# Fitting an antibody to a DeoR-type helix-turn-helix protein

The starting design is an antibody Fv that sits across the loops, strands and a neighbouring helix of an HTH DeoR-type domain-containing protein from Eubacteriales.

Target sequence: MQGTAERRAEIMKKLCRRRKDTIGNLAHELGVSERTVRRDLEALSLSEPIYTQSGRYGGGVYVDEGYSLSRMYMTEEELNVLHKLADFADKQDPCTLSEEEKKQLRAMIAVYTKPKINRKGV

Starting design: VH: QVQLQQSGAELVRPGTSVKVSCKASGYDFTNSSMEWIKQRPGQGLEWIGVIIPARGYTNYNEKFRVKATLTADKSSSTAYMQLSSLTSDDSAVYFCARILDDYWGQGTLVTVSA VL: DIVMTQAAPSVPVTPGESVSISCRSSKSLLESNGDTNLFWFLQRPGQSPQVLIYRASNRASGVPDRFSGSGSGTAFTLRISRVEAEDVGVYYCMQNPEIRLTFGSGTRLEIK

Predicted starting complex, target first:
Amino acid sequence: MQGTAERRAEIMKKLCRRRKDTIGNLAHELGVSERTVRRDLEALSLSEPIYTQSGRYGGGVYVDEGYSLSRMYMTEEELNVLHKLADFADKQDPCTLSEEEKKQLRAMIAVYTKPKINRKGV
Amino acid sequence: QVQLQQSGAELVRPGTSVKVSCKASGYDFTNSSMEWIKQRPGQGLEWIGVIIPARGYTNYNEKFRVKATLTADKSSSTAYMQLSSLTSDDSAVYFCARILDDYWGQGTLVTVSA
Amino acid sequence: DIVMTQAAPSVPVTPGESVSISCRSSKSLLESNGDTNLFWFLQRPGQSPQVLIYRASNRASGVPDRFSGSGSGTAFTLRISRVEAEDVGVYYCMQNPEIRLTFGSGTRLEIK
């Protein structure tokens, strides 16, 4: 059973990946009532750019164009330190980090590195 | 009963701006989406964008991101679309609509003429 | 953006006969919940558009059962049986799996 914070984070992850979903489908996938999902969306909408569109023939919950999950990205200096540590760990023999832990370190660096912007005309 | 009443036809000069209004009644205007649609004479439908008045959320077709500005006045339940730097390509009928509910304004003809 | 293609700009029909109108999308319109968010609209001369079909196959309120929609994924068909004079107009498909809507170019139904 997910806690409320974990469930709300999952809702945001699903919406950012899918760009749109319905309250019914979110409730089904999360194993909670539609009332619970509506409460979650109300809470999320205070700080997240999500929007509900309704109508007789369609609608859903949407995330704003181009929005990805908010992330505090590391500075260049912070990234440089972590890259040095990751490089050191890769070369150290014996190393206290397992191969799986080394993979996790590299994955964390990738997650917190600011994505490059694909620009056209800006 | 849902009604979307648009402002009247506009005859305007190139290089100017025009603002089309859409007065809504019969539903929760503030918390509901409204779409704007362009239709040039004898041509198809183009989606311009959507507004959700409560927080001023807008999303635009990239083709219209610079051309069109969508706003709303919650106190009067009136949505607006402003078109800037008008050219002859902007001559069209413009609809406000709640597309997913099948409620449409009557359309506003904008004619851009030298 | 999802491109909606209606290859036929017009379709002639004899009153009382049946006609089919095709639409294709550049990307699957299937959503995670199993719905296919494809709409069909009719615009009669001088009028605003109206919804005929939503979610690919469901008739909107007040739409006669001689209108039916089919298809999934990227290929869709609107069928009109026993065509009547009031059916003259332009038929558009539209997608809504995203907040940004796109329409097909339209297919004009002509009475022979």

Every structure and every change in binding here is a prediction, not a measurement. Antibody residues carry H: or L: for the heavy or light chain and are numbered sequentially along each, rather than by an antibody scheme. Target residues have no prefix.

CDR-H3 runs along the target's S54–G58 loop, whose Y57 rests against several light-chain residues. CDR-H1 meets Q53, and CDR-H2 covers Y51 on the same strand. CDR-L1 reaches K20 and N25, while CDR-L3 touches K20, Y62 and E65. Each candidate is built on, and compared with, the best design so far, called the reference.

## CDR-H2 and the light-chain loops

The first candidate combines H:I52→T, L:A60→H and L:E98→L, and it ranks far worse. In the reference, H:I52 lies against Y51, L:A60 against Y57, and L:E98 only grazes K20 and Y62. The candidate has no reliable pose, so its contacts cannot explain the drop or single out a swap.

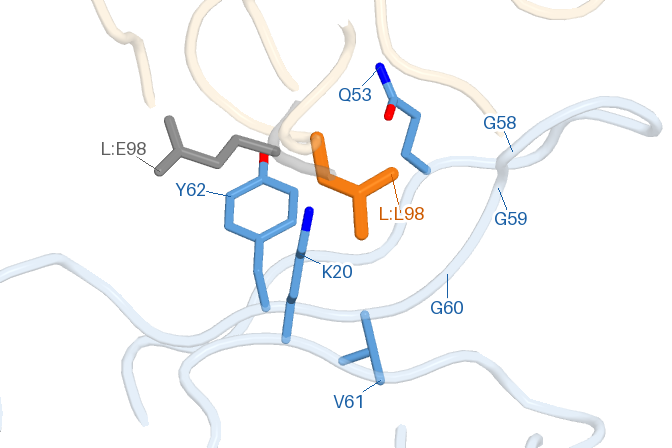
L:E98→L beside K20, Q53 and Y62, with the old side chain gray, the new one orange and target residues blue. These views use one predicted model apiece and draw its polar contacts as dashes; the text counts only contacts that most of the models share.

With L:S61→F and L:E98→W, predicted affinity is about unchanged. Position L:61 hydrogen-bonds to Y57 through its backbone, which phenylalanine can do too. The tryptophan in CDR-L3 settles against Y62 and V63 and bonds to the V63 backbone. Contacts with Q53 and N25 are lost elsewhere, perhaps cancelling that gain.

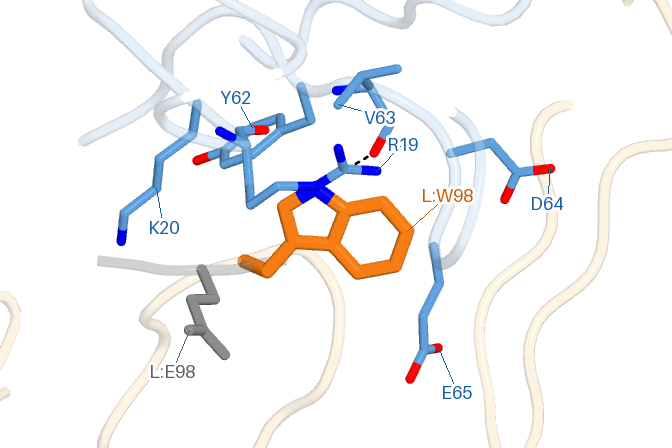
L:E98→W with target residues K20, Y62, V63 and E65.

H:R55→L, alone in CDR-H2, is predicted to be harmful. Arginine lies against Y51 and hydrogen-bonds to the backbone of S45 and I50. Leucine keeps Y51 and touches R119, but its side chain cannot form hydrogen bonds. This spot may suit a polar residue better.

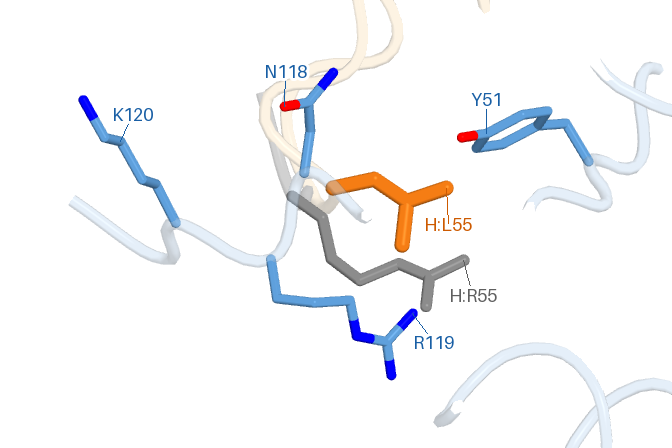
H:R55→L near Y51 and R119, with the old binder laid onto the new pose.

## Around the target's S54 and K20 loops

Computed binding goes down sharply with H:R98→F and L:Y54→Q. The CDR-H3 arginine normally bonds to the S54 backbone, and the framework tyrosine supports Y57. Both swaps could loosen the hold on this loop, but no dependable pose emerges to check that idea.

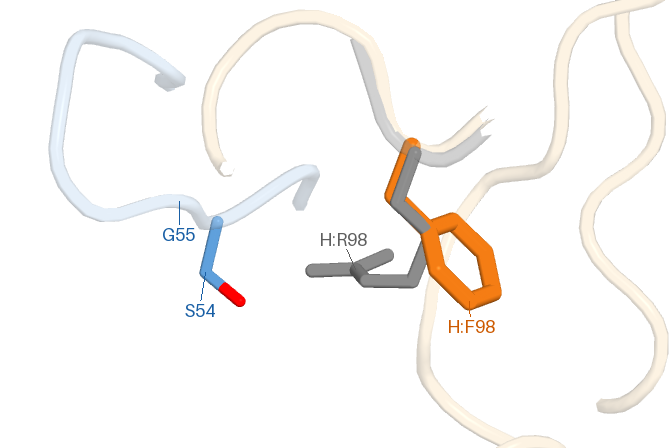
H:R98→F near S54 and G55, with the variant laid onto the earlier design's pose.

Pairing L:E31→Q with L:P97→S increases predicted affinity. In CDR-L1, glutamate's salt bridge to K20 gives way to glutamine's hydrogen bonds with D21 and T22, plus contact with N25. A neutral amide can both donate and accept hydrogen bonds, which plausibly suits acidic D21. Position L:97 only brushes K20 either way, although removing proline could alter CDR-L3, so the credit stays shared. Both swaps enter the reference.

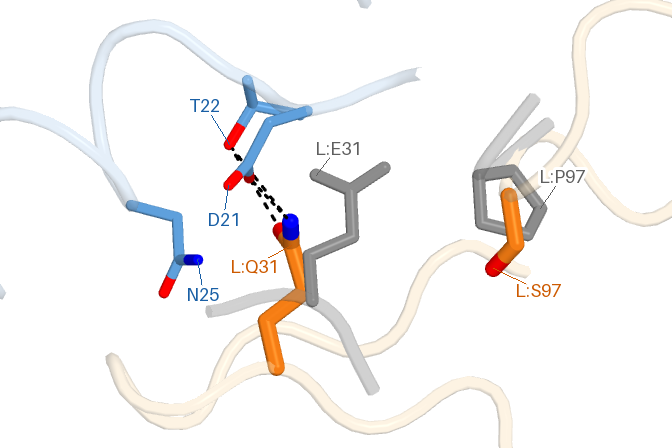
L:E31→Q and L:P97→S with D21, T22 and N25, the old binder laid onto the new pose.

## The heavy chain along Y51 to R56

H:Y57→W ranks about level with the reference and is not kept. This CDR-H2 tyrosine now rests on Y51 and Y62, whereas tryptophan rests on Y51 and D64. The larger ring seems to exchange one neighbour for another without net benefit.

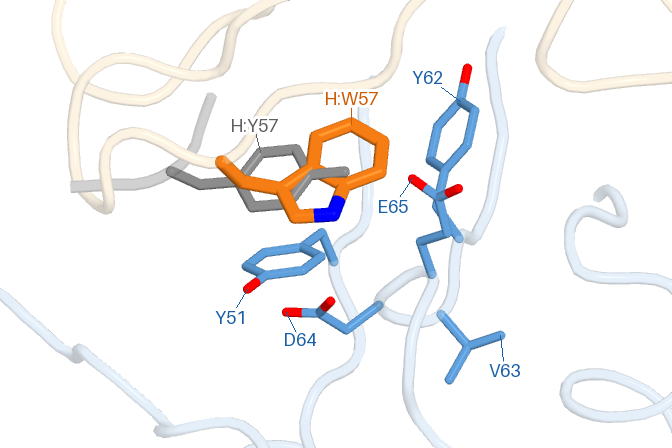
H:Y57→W among Y51, Y62 and D64.

Together, H:S33→T, H:D101→E and L:Y54→H are predicted to destabilize the complex. Locally, little looks amiss: threonine makes fuller contact with Q53, glutamate bonds to the G55 and R56 backbone, and histidine still meets Y57. Elsewhere, H:R98 loses its bond to S54 and H:Y57 leaves Y62, which may account for the cost.

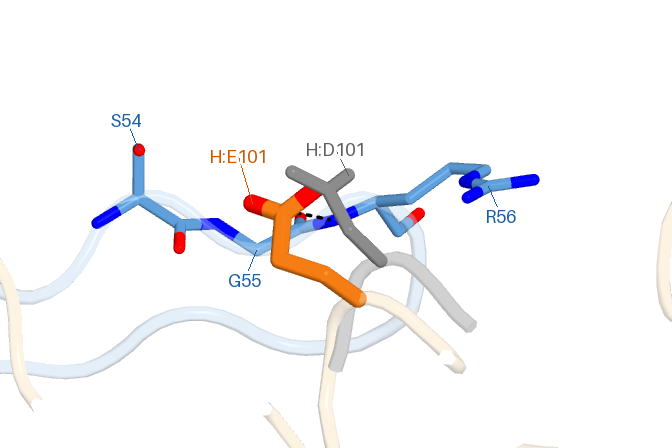
H:D101→E beside S54, G55 and R56.

Predicted affinity decreases steeply with H:N31→T and H:D101→F. The CDR-H1 threonine gains a backbone bond to S54. In CDR-H3, however, aspartate's contact with G55 and hydrogen bonds to R56 vanish, and phenylalanine finds no lasting partner. Neighbouring H:L100 also loses its backbone bond to R56, suggesting that a bulky nonpolar ring disrupts the close pairing of these loops.

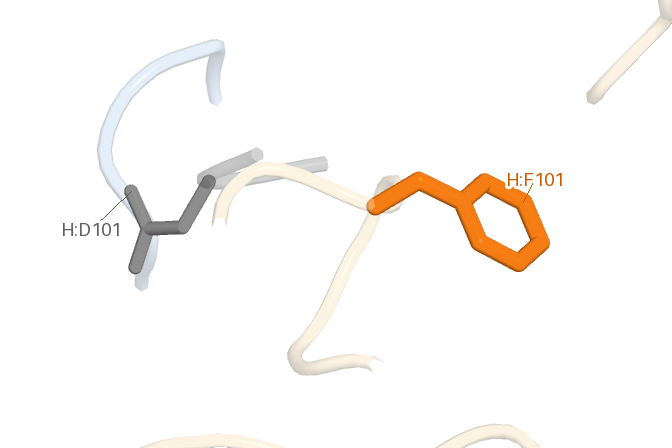
H:D101→F, with the old binder laid onto the new pose and no target residue close enough to draw.

The single swap H:Y57→H is predicted to be helpful. Histidine preserves the contacts with Y51 and Y62 and adds a hydrogen bond to Y62. A compact ring with polar nitrogens appears to fit these two tyrosines well, even though H:R98 loses its bond to the S54 backbone and H:E62 comes close to the like-charged E65. This candidate becomes the reference.

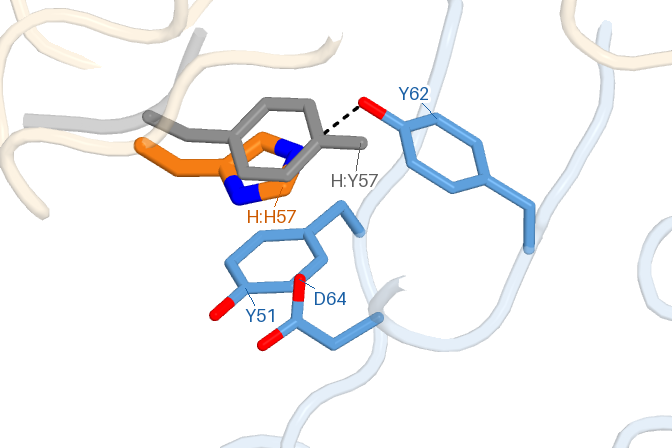
H:Y57→H with Y51, Y62 and D64.

## The light chain at the helix and K20

L:S32→N leaves computed binding essentially where it was, and the reference stands. Both residues use their backbone to bond with N25 and H28, and both touch and hydrogen-bond to E29. Either small polar side chain seems able to do this job in CDR-L1.

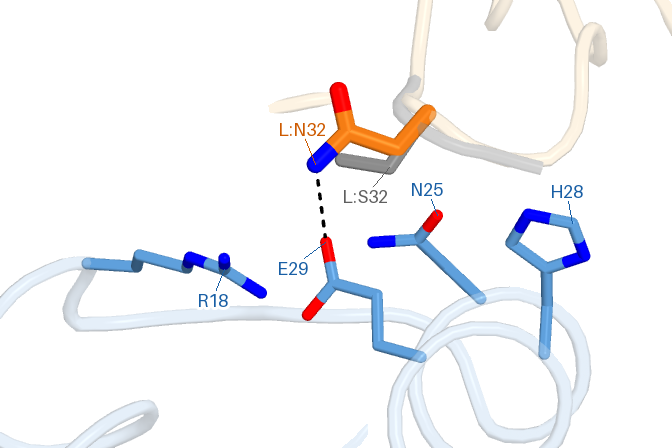
L:S32→N facing N25, H28 and E29.

In CDR-L3, L:L101→V is predicted to be harmless, but brings no gain and is not retained. Leucine hardly reaches K20, and the shorter valine has no consistent target contact, so there is probably little to lose.

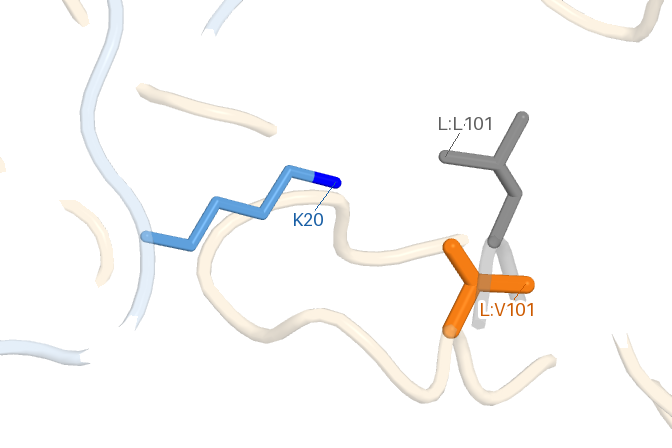
L:L101→V near K20.

## CDR-H3 and the surrounding loops

A candidate carrying H:R55→K, H:L100→G and L:Q31→Y ranks about the same, so the reference stays. Lysine keeps Y51 but drops arginine's bonds to the target backbone, now at E48 and I50. Glycine gives up leucine's contact with Q53 and G58 while preserving the backbone bonds to R56 and Y57. Tyrosine lies across D21, T22 and N25 without glutamine's hydrogen bonds. Its broad surface might offset the losses, but the effects cannot be separated.

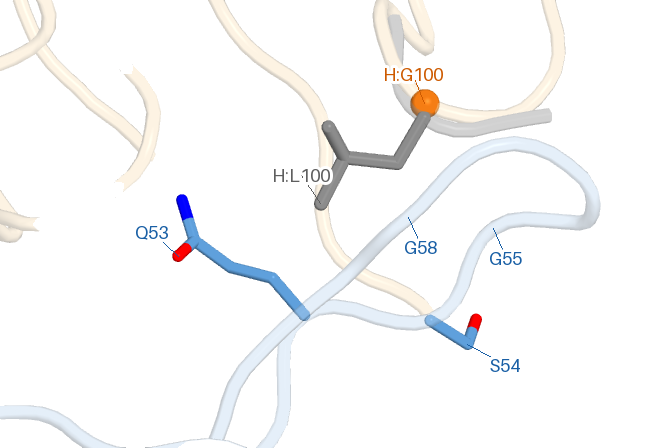
H:L100→G with Q53, S54, G55 and G58.

Predicted affinity also holds steady with H:R55→Q and L:S61→M, and neither is carried forward. Glutamine leaves arginine's partners for N118, while methionine retains the backbone bond to Y57. H:S33 gains bonds to S54, possibly compensating. Arginine's particular contacts thus look dispensable in this setting.

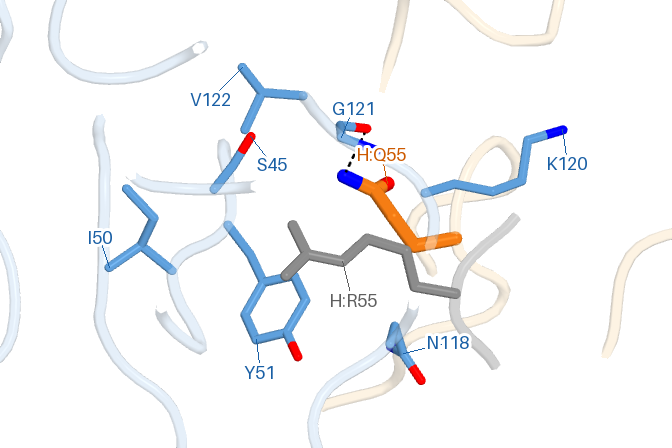
H:R55→Q amid I50, Y51 and N118.

Computed binding goes up with H:L100→Y, L:S32→N and L:F39→I. Tyrosine keeps leucine's backbone bonds and its contact with Q53 and G58, then extends to G59 and hydrogen-bonds to K20. Asparagine repeats serine's contacts, and isoleucine largely withdraws from Y57.

A flat ring tipped with a hydroxyl plausibly suits a glycine-rich surface beside a lysine. Since L:S32→N was neutral alone, the other swaps are likelier sources of the gain, but neither is isolated. All three join the reference.

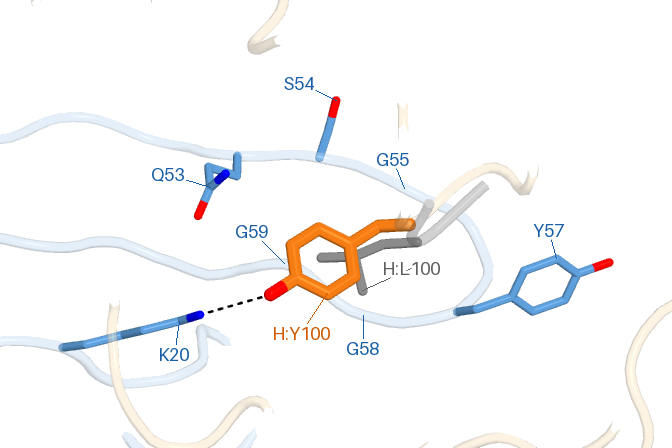
H:L100→Y with K20, Q53, G58 and G59.

## CDR-H2 at Y51, CDR-L1 at N25

H:I52→V with L:N33→L is predicted to destabilize the complex greatly. Valine, one carbon smaller, loses isoleucine's contact with Y51, and nearby H:H57 lets go of Y62. In CDR-L1, asparagine touches N25 and H28 and bonds to N25 through its backbone. Leucine instead touches G24 and H28, without that bond. Either site, or both, could be responsible.

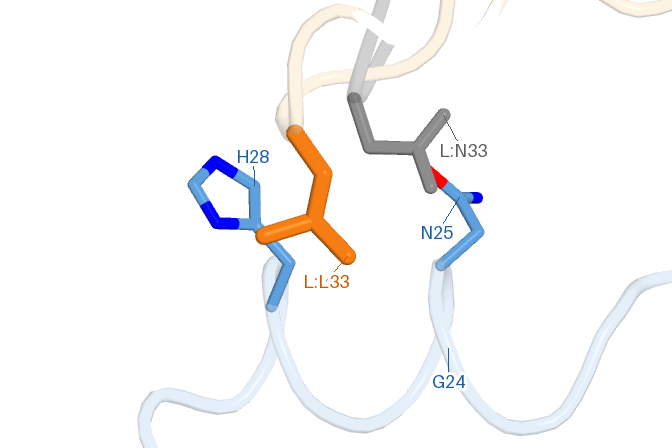
L:N33→L beside G24, N25 and H28.

At the same positions, H:I52→P and L:N33→G rank far worse than the reference. Proline still meets Y51, but glycine scarcely reaches N25. The whole pose shifts, and H:H57 loses both Y51 and Y62. Proline restricts a backbone and glycine frees it, so altered loop shapes are a reasonable explanation.

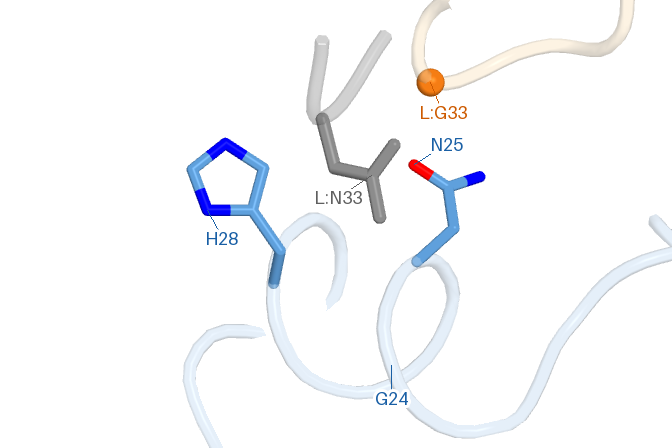
L:N33→G beside G24, N25 and H28.

## The whole interface

The best design overall carries H:Y57→H, H:L100→Y, L:E31→Q, L:S32→N, L:F39→I and L:P97→S. It ranks far better than the start, and its interface is predicted with confidence.

Final design: VH: QVQLQQSGAELVRPGTSVKVSCKASGYDFTNSSMEWIKQRPGQGLEWIGVIIPARGHTNYNEKFRVKATLTADKSSSTAYMQLSSLTSDDSAVYFCARIYDDYWGQGTLVTVSA VL: DIVMTQAAPSVPVTPGESVSISCRSSKSLLQNNGDTNLIWFLQRPGQSPQVLIYRASNRASGVPDRFSGSGSGTAFTLRISRVEAEDVGVYYCMQNSEIRLTFGSGTRLEIK

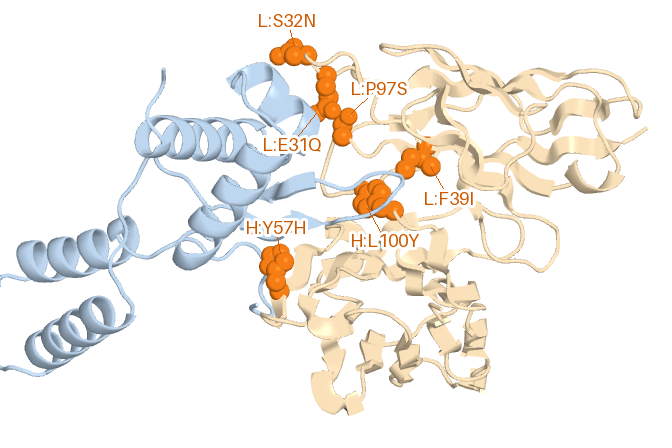
The final complex, with the target pale blue, the binder pale orange and side chains that differ from the start as orange spheres.

The predictions favor a binder whose CDR-H3 pairs with the backbone of R56 and Y57. Tyrosine at H:100 adds reach toward G59 and K20, while a short, acidic aspartate at H:101 fits against G55 and R56. Light-chain residues, including the aromatic L:Y54, support Y57. Candidates that replace H:D101 or L:Y54 all rank worse, though always with other swaps present.

At Y51 and Y62, the favored arrangement is isoleucine at H:52 beside a small, hydrogen-bonding ring at H:57, where histidine gives the only gain traced to a single swap. Polar replacements at H:55 appear tolerated in combination, whereas leucine is predicted to be harmful. From D21 to E29, the predictions favor neutral polar residues in CDR-L1: glutamine at L:31, serine or asparagine at L:32, and asparagine at L:33.

They argue against replacing H:I52 and L:N33 together, and suggest caution with phenylalanine in place of the charged H:R98 or H:D101. Extra bulk is no assurance of better predicted binding either, since neither candidate with a new tryptophan improves on its reference.